# A nanobody against the ribonuclease P protein component

The starting design is a 118-residue nanobody modelled against loops, strands and helical residues of the ribonuclease P protein component from the Terrabacteria group. Every structure and binding outcome here comes from computation, and none from experiment.

Target sequence: MLPAQVRPLSSAAAFRLAYREGRRLTGDVAVLYARPNGLPVTRFGISVRRSAGGAVRRNRVRRRVREAIRLEQDRVAGGFDVVLVPRLPAADARFTALREAVRDLLMQAGVVRGAGEGF

Starting nanobody: EVQLVESGGGVVQPGGSLRLSCAASGFTISGHLMYWYRQAAGIERELIATITRDGALWYVDSVKGRFTISRDNSENTMYLQMNSLRAEDTGLYYCARLYQGRPPEIYWGQGTLVTVSS

Predicted starting complex, target first:
């Protein structure tokens, strides 16, 4: 297992900075914000809006997005604050489609390392 | 050997301008996340500007509209054009590279001093 270069984003200020200053990329199941953070590590936040449903549904979406991030973390480049905002279809999407959508957004944002990176 | 060498610092009056250079060797700057930081006496280093591999630019709010980051890939050199300088901009200015190793690491230059005083 490779050393973790991915951490949770927990600061309200860091979320606000990502929204204000980050590149905004819209996919079918989520919106992604990404900004350079000046750190060696990338930090992920998940923001599930109240319009996504009740607490049970929102927690399920959060868990599914968190798992998609975990499974993609080995390809994630360091140096970014990233916020994922799931859209309504995320709760009902097949997990493989959700994971693929997350991967595609990370690629578009330039938050993905190349094959064999680590030199 | 990877090296980053800053130059162009000096003493300037408020409202003045300076252009800093960061000459890179041992790697190609266009392939990497590159940064400008600054450090005033007794304060932690502050990230002030970033240029990404694809050329996207980012600035901290305190320098937006006054500072411009750029690079010249043919000279393997990154620049920081600093206009409308203020006393608060005084400090050591560093360029830096994020190396996407396992783990990722930041490599720093030596710094160049900028003094803004009347």
């Amino acid at each position: 297992m490779l050393p973790a270069q991915v951490r949770p984003l927990s600061s309200a200020a860091a979320f606000r900075l990502a929204y204000r200053e980050g590149r905004r990329l819209t996919g079918d199941v989520a919106v992604l914000y990404a900004r350079p953070n000046g750190l060696p590590v990338t930090r992920f936040g998940i923001s599930v809006r109240r319009s996504a449903g009740g607490a049970v549904r929102r927690n399920r979406v959060r868990r599914r997005v968190r798992e998609a991030i975990r499974l993609e973390q080995d390809r994630v480049a360091g140096g970014f604050d990233v916020v994922l905002v799931p859209r309504l279809p995320a709760a009902d999407a097949r997990f493989t489609a959700l994971r693929e959508a997350v991967r595609d957004l990370l690629m578009q944002a330039g938050v993905v390392r190349g094959a064999g990176e680590g030199f | 050997e990877v090296q980053l060498v800053e130059s162009g610092g000096g003493v300037v009056q408020p409202g003045g301008s300076l252009r800093l250079s960061c000459a890179a060797s041992g790697f190609t700057i266009s392939g990497h996340l590159m940064y400008w930081y600054r450090q005033a006496a007794g304060i932690e280093r502050e990230l002030i500007a970033t240029i990404t591999r694809d050329g996207a630019l980012w600035y901290v709010d305190s320098v937006k509209g006054r500072f411009t980051i750029s690079r010249d890939n043919s000279e393997n050199t990154m620049y920081l054009q600093m206009n409308s300088l203020r006393a608060e901009d005084t400090g050591l200015y560093y360029c830096a590279r994020l190396y996407q190793g396992r783990p990722p690491e930041i490599y720093w230059g030596q710094g160049t001093l900028v003094t803004v005083s009347s």

Numbering is sequential along each chain, and residues are the nanobody's unless labelled as the target's. Of the three binding loops, CDR1 places Leu33 on target Phe80, CDR2 pairs Asp54 with target Arg23 and lays Trp58 over target Pro36, and CDR3 reaches target Gly78 and Pro40. Each candidate is built on and compared with the reference, the best design so far.

## The CDR2 face and its neighbours

Are Trp58Arg, Tyr99Met, Arg102Trp and Ile106His together likely to harm binding?

Prediction: Yes, likely very harmful. In the reference, Trp58 hydrogen-bonds to target Glu21, Tyr99 bonds to the backbone of target Gly118, Arg102 lies near target Arg113, and Ile106 rests on target Leu39 and Pro40. The candidate cannot be placed reliably, so no single cause emerges.

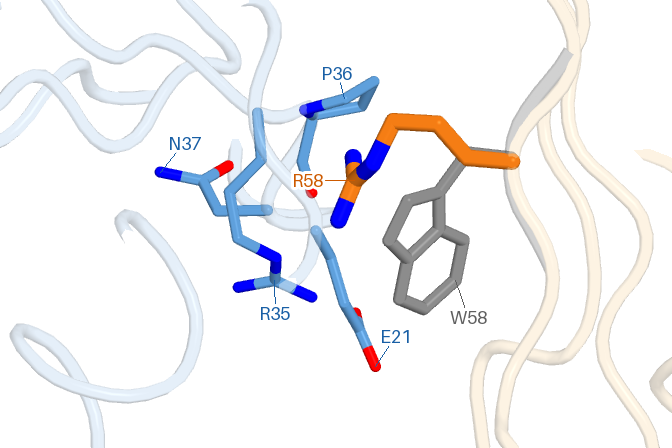
Trp58Arg overlaid on the earlier pose, with the old side chain gray, the new one orange, and target Glu21, Arg35, Pro36 and Asn37 blue. In every panel, a dashed line is a polar contact in that particular model; a bond that most other predictions lack is treated as absent in the text.

Do Leu33Ile and Trp58Phe together rate as positive, negative or null for affinity?

Prediction: Positive, most likely, and both enter the reference. Ile33 keeps the contact with target Phe80. Phe58 gives up the hydrogen bond to target Glu21 and lies against target Gly22, Arg23 and Pro36, while Gly101 gains a backbone hydrogen bond to target Arg113. The smaller ring may fit better, though either substitution could be responsible.

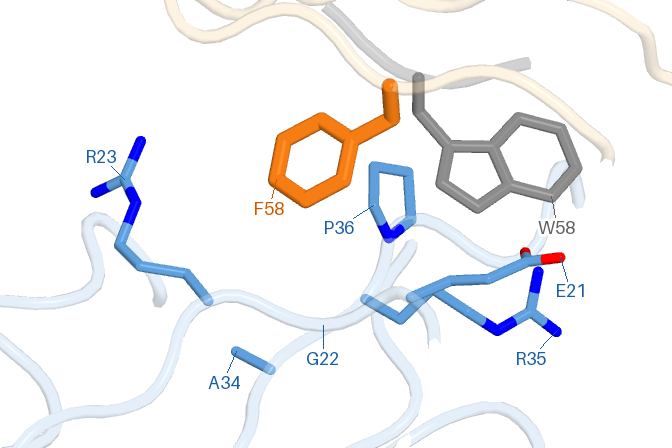
Trp58Phe beside target Glu21, Gly22, Arg23 and Pro36.

Should Arg53Gln go into affinity maturation?

Prediction: Optional; binding seems unaffected, and the reference stands. Arg53 forms a salt bridge with target Glu117, whereas glutamine only grazes target Val112. That charge pair apparently contributes little.

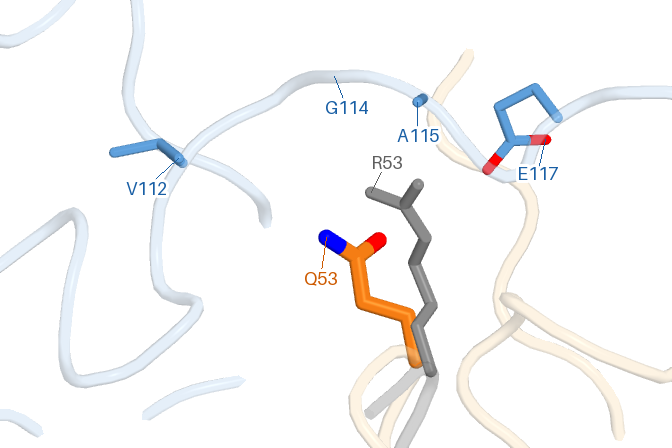
Arg53Gln near target Val112 and Glu117.

## CDR3 and the target loop around Gly78

Is Phe58Trp with Gln100Asn a gain or a loss for binding?

Prediction: Seemingly a large loss. Trp58 regains its hydrogen bond to target Glu21 but leaves target Gly22 and Arg23. The shorter Asn100 keeps both of glutamine's hydrogen bonds and adds one to target Glu117, yet no longer packs against target Gly78. Lost packing may outweigh the added bonds.

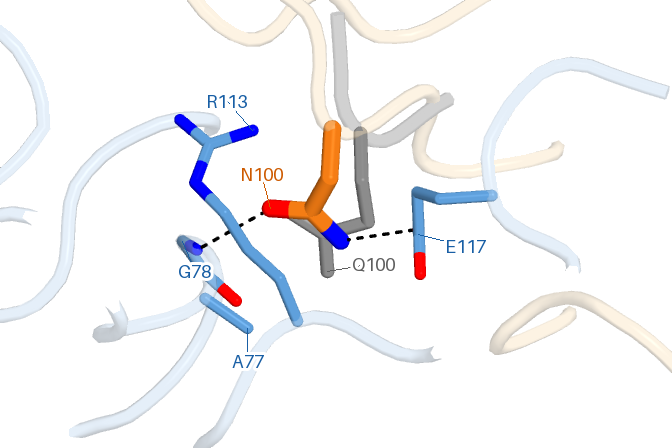
Gln100Asn among target Ala77, Gly78, Arg113 and Glu117.

Does Gln100Ile strengthen, weaken or preserve binding?

Prediction: Weakens it greatly, by this estimate. Gln100 lies against target Ala77 and Glu117 and hydrogen-bonds to the backbone of target Gly78. With isoleucine, no dependable pose emerges. A branched, nonpolar side chain cannot supply that bond, which probably matters beside a polar backbone.

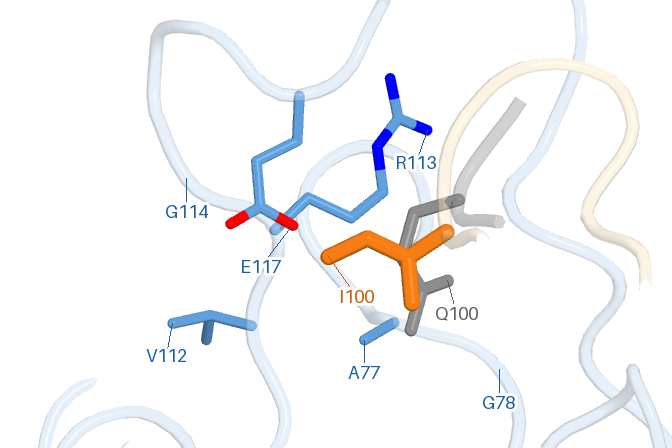
Gln100Ile near target Ala77, Gly78, Arg113 and Glu117.

Is binding diminished in the Pro104Tyr candidate?

Prediction: Yes, sharply diminished. Pro104 sits against target Gln5 and Pro40, and the tyrosine version has no trustworthy placement. Proline's compact ring may both fit this spot and hold CDR3 in shape.

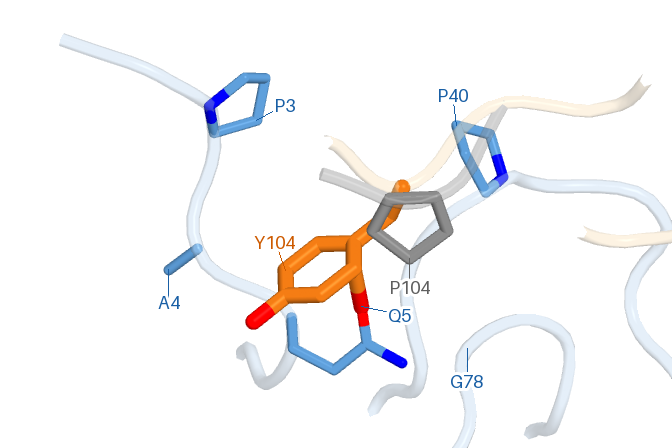
Pro104Tyr near target Gln5, Pro40 and Gly78.

## Around target Phe80 and Arg113

Is Thr52Leu likely to harm binding?

Prediction: No, likely beneficial, and Leu52 joins the reference. Threonine only brushes target Arg23, while leucine reaches target Phe80, the ring Ile33 already touches. Fuller burial of this hydrophobic side chain plausibly explains the gain, even though Gln100 loses its packing against target Gly78.

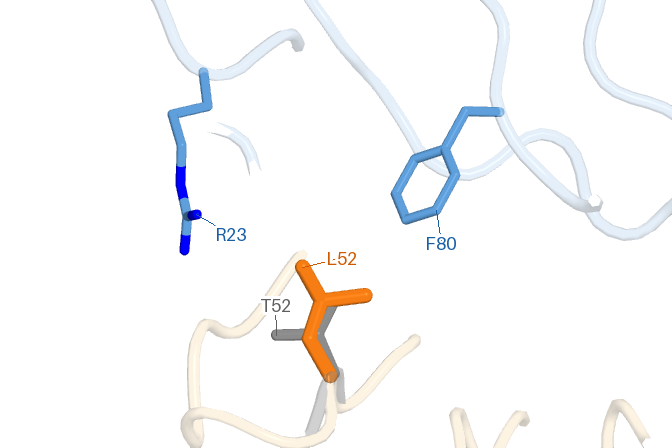
Thr52Leu with target Arg23 and Phe80.

Do Gly101Asp and Arg102Glu together rate as positive, negative or null?

Prediction: Negative, most likely. Arg102 packs against target Arg113 despite their like charges, but Glu102 merely skims target Met1 and Pro3. Asp101 loses glycine's light contacts, Gln100 loses its backbone bond to target Arg113, and Ile106 leaves target Pro40. The acidic pair seems to shift the loop without gaining a salt bridge.

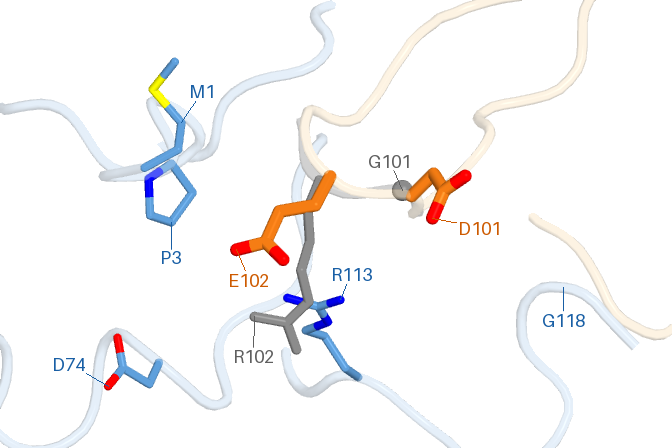
Gly101Asp and Arg102Glu with target Met1, Pro3, Asp74 and Arg113.

## Across CDR2 and CDR3

Should Ile33Met, Phe58Lys, Tyr59His and Pro104Tyr go forward together?

Prediction: No; they seem to undermine binding severely. In the reference, Ile33 meets target Phe80, Phe58 covers target Gly22 and Pro36, and Tyr59 grazes target Glu21. The candidate has no credible pose. Pro104Tyr, already damaging alone, may suffice, but the others could contribute.

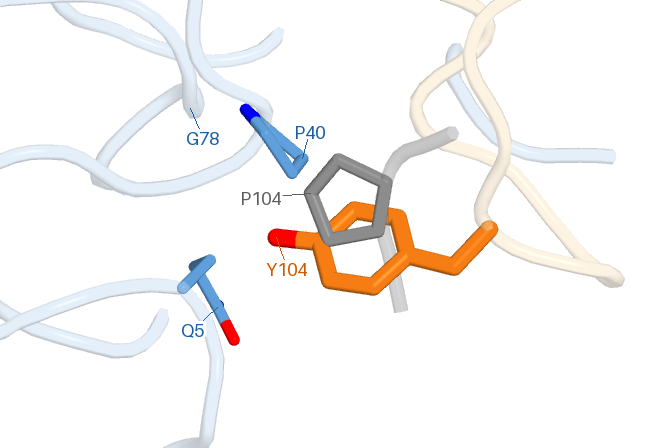
Pro104Tyr overlaid on the earlier pose, near target Gln5, Pro40 and Gly78.

Is Phe58Asn with Gln100Asn a gain or a loss?

Prediction: Seemingly a heavy loss. The pair removes the ring over target Gly22 and Pro36 and shortens the side chain beside target Gly78. The resulting complex is too uncertain to read, although a small polar residue is plausibly a poor replacement for aromatic packing.

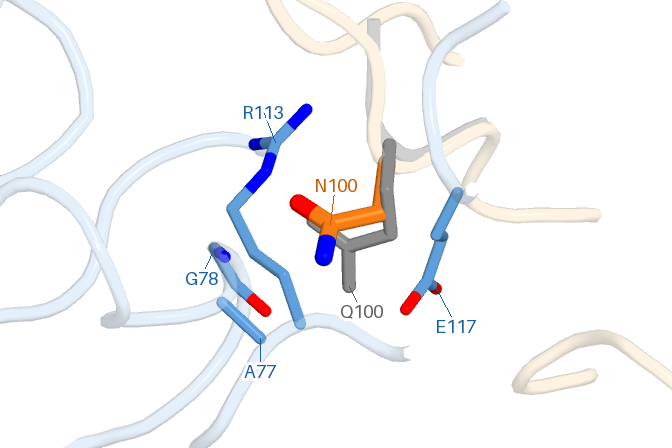
Gln100Asn overlaid on the earlier pose, near target Ala77, Gly78 and Arg113.

Does Arg53Ile strengthen, weaken or preserve binding?

Prediction: Preserves it, by this estimate, and the reference is unchanged. Isoleucine loses the salt bridge to target Glu117 and a hydrogen bond to the backbone of target Val112, and finds no lasting partner. Again, arginine looks dispensable here.

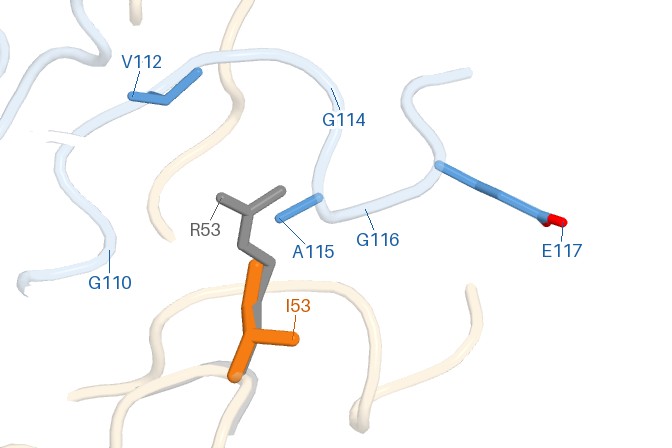
Arg53Ile near target Val112, Ala115 and Glu117.

Is binding diminished in the Asp54Asn candidate?

Prediction: Yes, greatly diminished. The salt bridge from Asp54 to target Arg23 gives way to a faint touch. Asparagine has nearly the same shape but is neutral, so the negative charge is probably what counts.

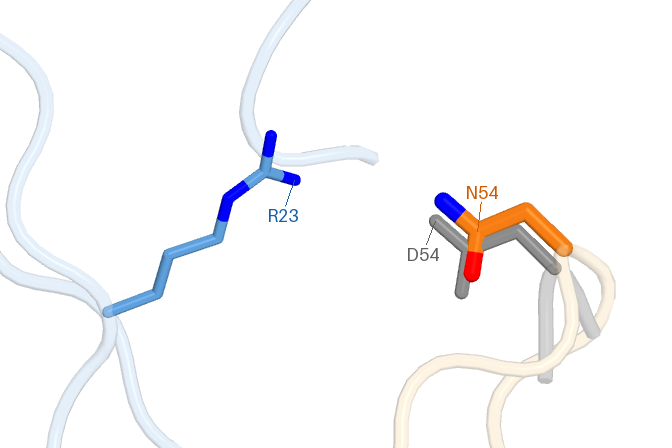
Asp54Asn beside target Arg23.

Are Phe58Tyr and Gln100Asn together likely to harm binding?

Prediction: No, likely neutral, and neither is carried forward. Tyr58 keeps target Pro36 but leaves target Gly22, Asn100 reproduces glutamine's contacts, and Lys64 gains a salt bridge with target Glu21. Asn100 is therefore tolerable in this setting, suggesting that its earlier losses depend on position 58 or other context.

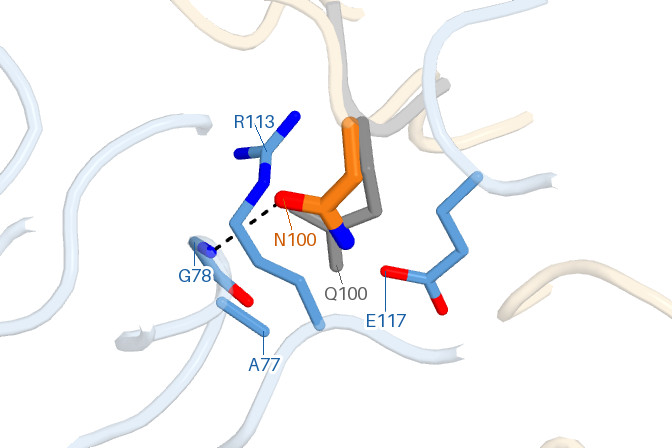
Gln100Asn with target Ala77, Gly78, Arg113 and Glu117.

Do Thr50Phe, Ala56Tyr, Arg102Gln and Pro104Ile together rate as positive, negative or null?

Prediction: Strongly negative, most likely. In the reference, Thr50 rests on target Pro36, Ala56 brushes target Arg23, Arg102 meets target Arg113 and Pro104 meets target Pro40. Crowding or loss of the proline could be responsible, but without a reliable pose the contacts cannot say.

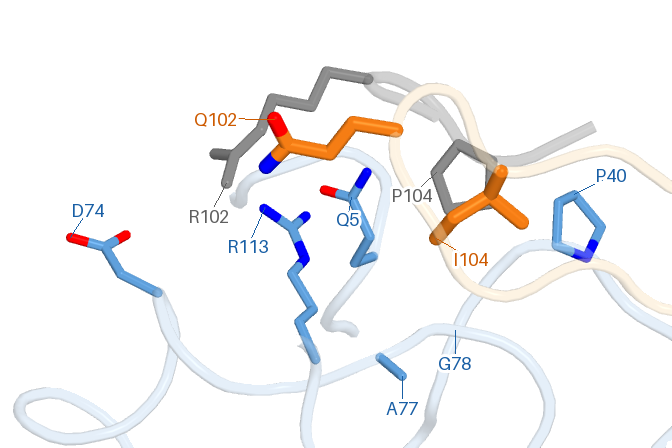
Pro104Ile and Arg102Gln near target Gln5, Pro40, Gly78 and Arg113.

## CDR1 and the target's C-terminal tail

Should His32Asn go into affinity maturation?

Prediction: Optional; binding seems unaffected, and the reference keeps histidine. Neither residue holds a steady contact with the target, consistent with a tolerant position.

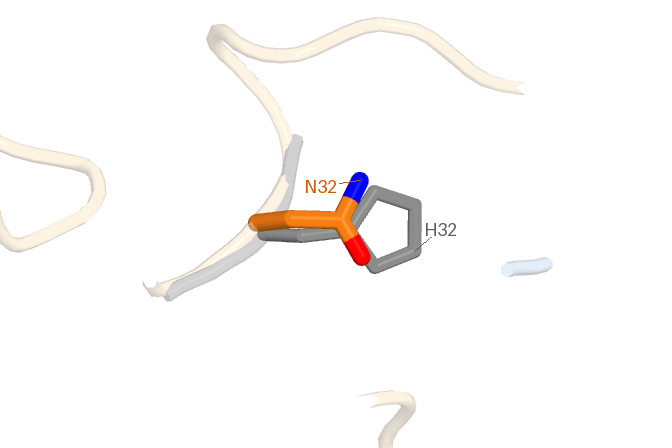
His32Asn, with no target residue close enough to draw.

Is the combination of Gly31Arg, His32Asn, Tyr35Ser and Arg53Pro a gain or a loss?

Prediction: Seemingly a gain, and all four enter the reference. Where glycine has no stable contact, Arg31 makes backbone-to-backbone hydrogen bonds with target Gly116 and Glu117 and lies against target Phe119. Pro53 trades arginine's polar contacts for packing on target Ala115, and Asn32 grazes the tail. Ser35 gives up target Gly38, which framework Leu47 now touches. A closer hold on the tail may explain the gain, but no substitution can be credited alone.

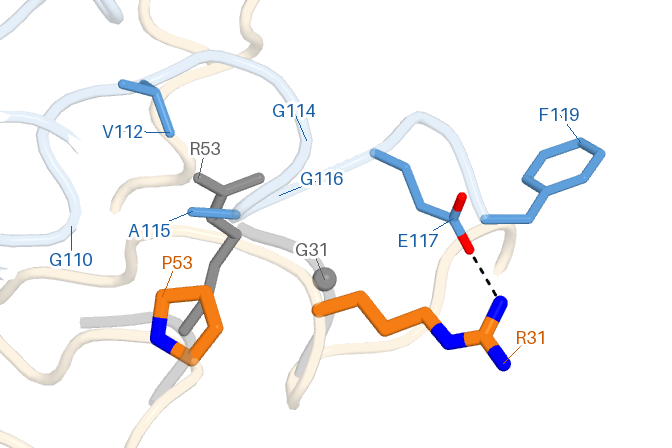
Gly31Arg and Arg53Pro beside target Ala115, Gly116, Glu117 and Phe119.

Does Arg31Gly with Phe58Trp strengthen, weaken or preserve binding?

Prediction: Weakens it, by this estimate. Gly31 loses the backbone bonds to the tail and the contact with target Phe119. Trp58 bonds to the backbone of target Glu21 and keeps target Pro36, but leaves target Gly22, Arg23 and Arg35. Either reversal could account for the loss.

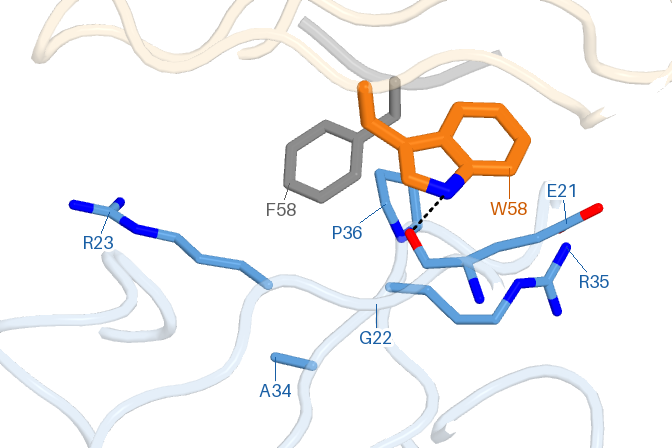
Phe58Trp among target Glu21, Gly22, Arg23, Arg35 and Pro36.

## The whole interface

The best design carries Gly31Arg, His32Asn, Leu33Ile, Tyr35Ser, Thr52Leu, Arg53Pro and Trp58Phe. It is predicted to bind far better than the start, with a confidently modelled interface.

Best design: EVQLVESGGGVVQPGGSLRLSCAASGFTISRNIMSWYRQAAGIERELIATILPDGALFYVDSVKGRFTISRDNSENTMYLQMNSLRAEDTGLYYCARLYQGRPPEIYWGQGTLVTVSS

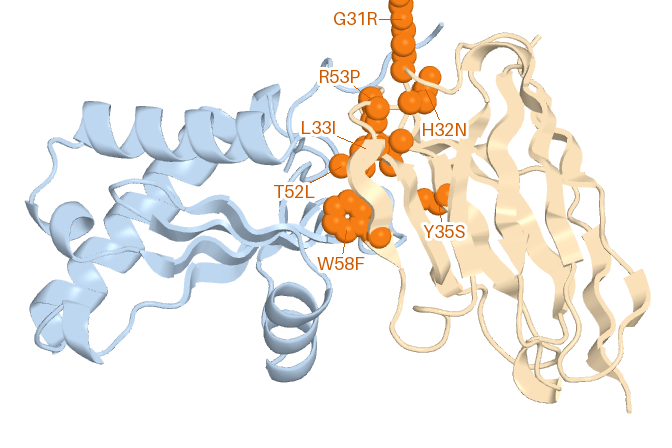
The final complex, with the target pale blue, the nanobody pale orange and side chains that differ from the start as orange spheres.

The predictions most clearly favor a negative charge at position 54 facing target Arg23, a hydrophobic leucine at 52 on target Phe80, proline at 104 beside target Pro40, and an amide side chain at 100 for the backbone of target Gly78. Each has support from a single substitution.

With less certainty, because the evidence comes from combinations, they favor phenylalanine at 58 over target Pro36, isoleucine at 33 on target Phe80, and Arg31 with Pro53 along the tail. Tyrosine at 58 appears tolerable, and positions 32 and 53 accept the replacements tried.

The predictions argue against neutralizing Asp54, placing isoleucine at 100 or tyrosine at 104, and making both 101 and 102 acidic. Every combination that replaces Phe58 with tryptophan, lysine or asparagine also fares worse. Overall, they favor close packing and hydrogen bonds to the target's backbone, with the salt bridge to target Arg23 kept intact.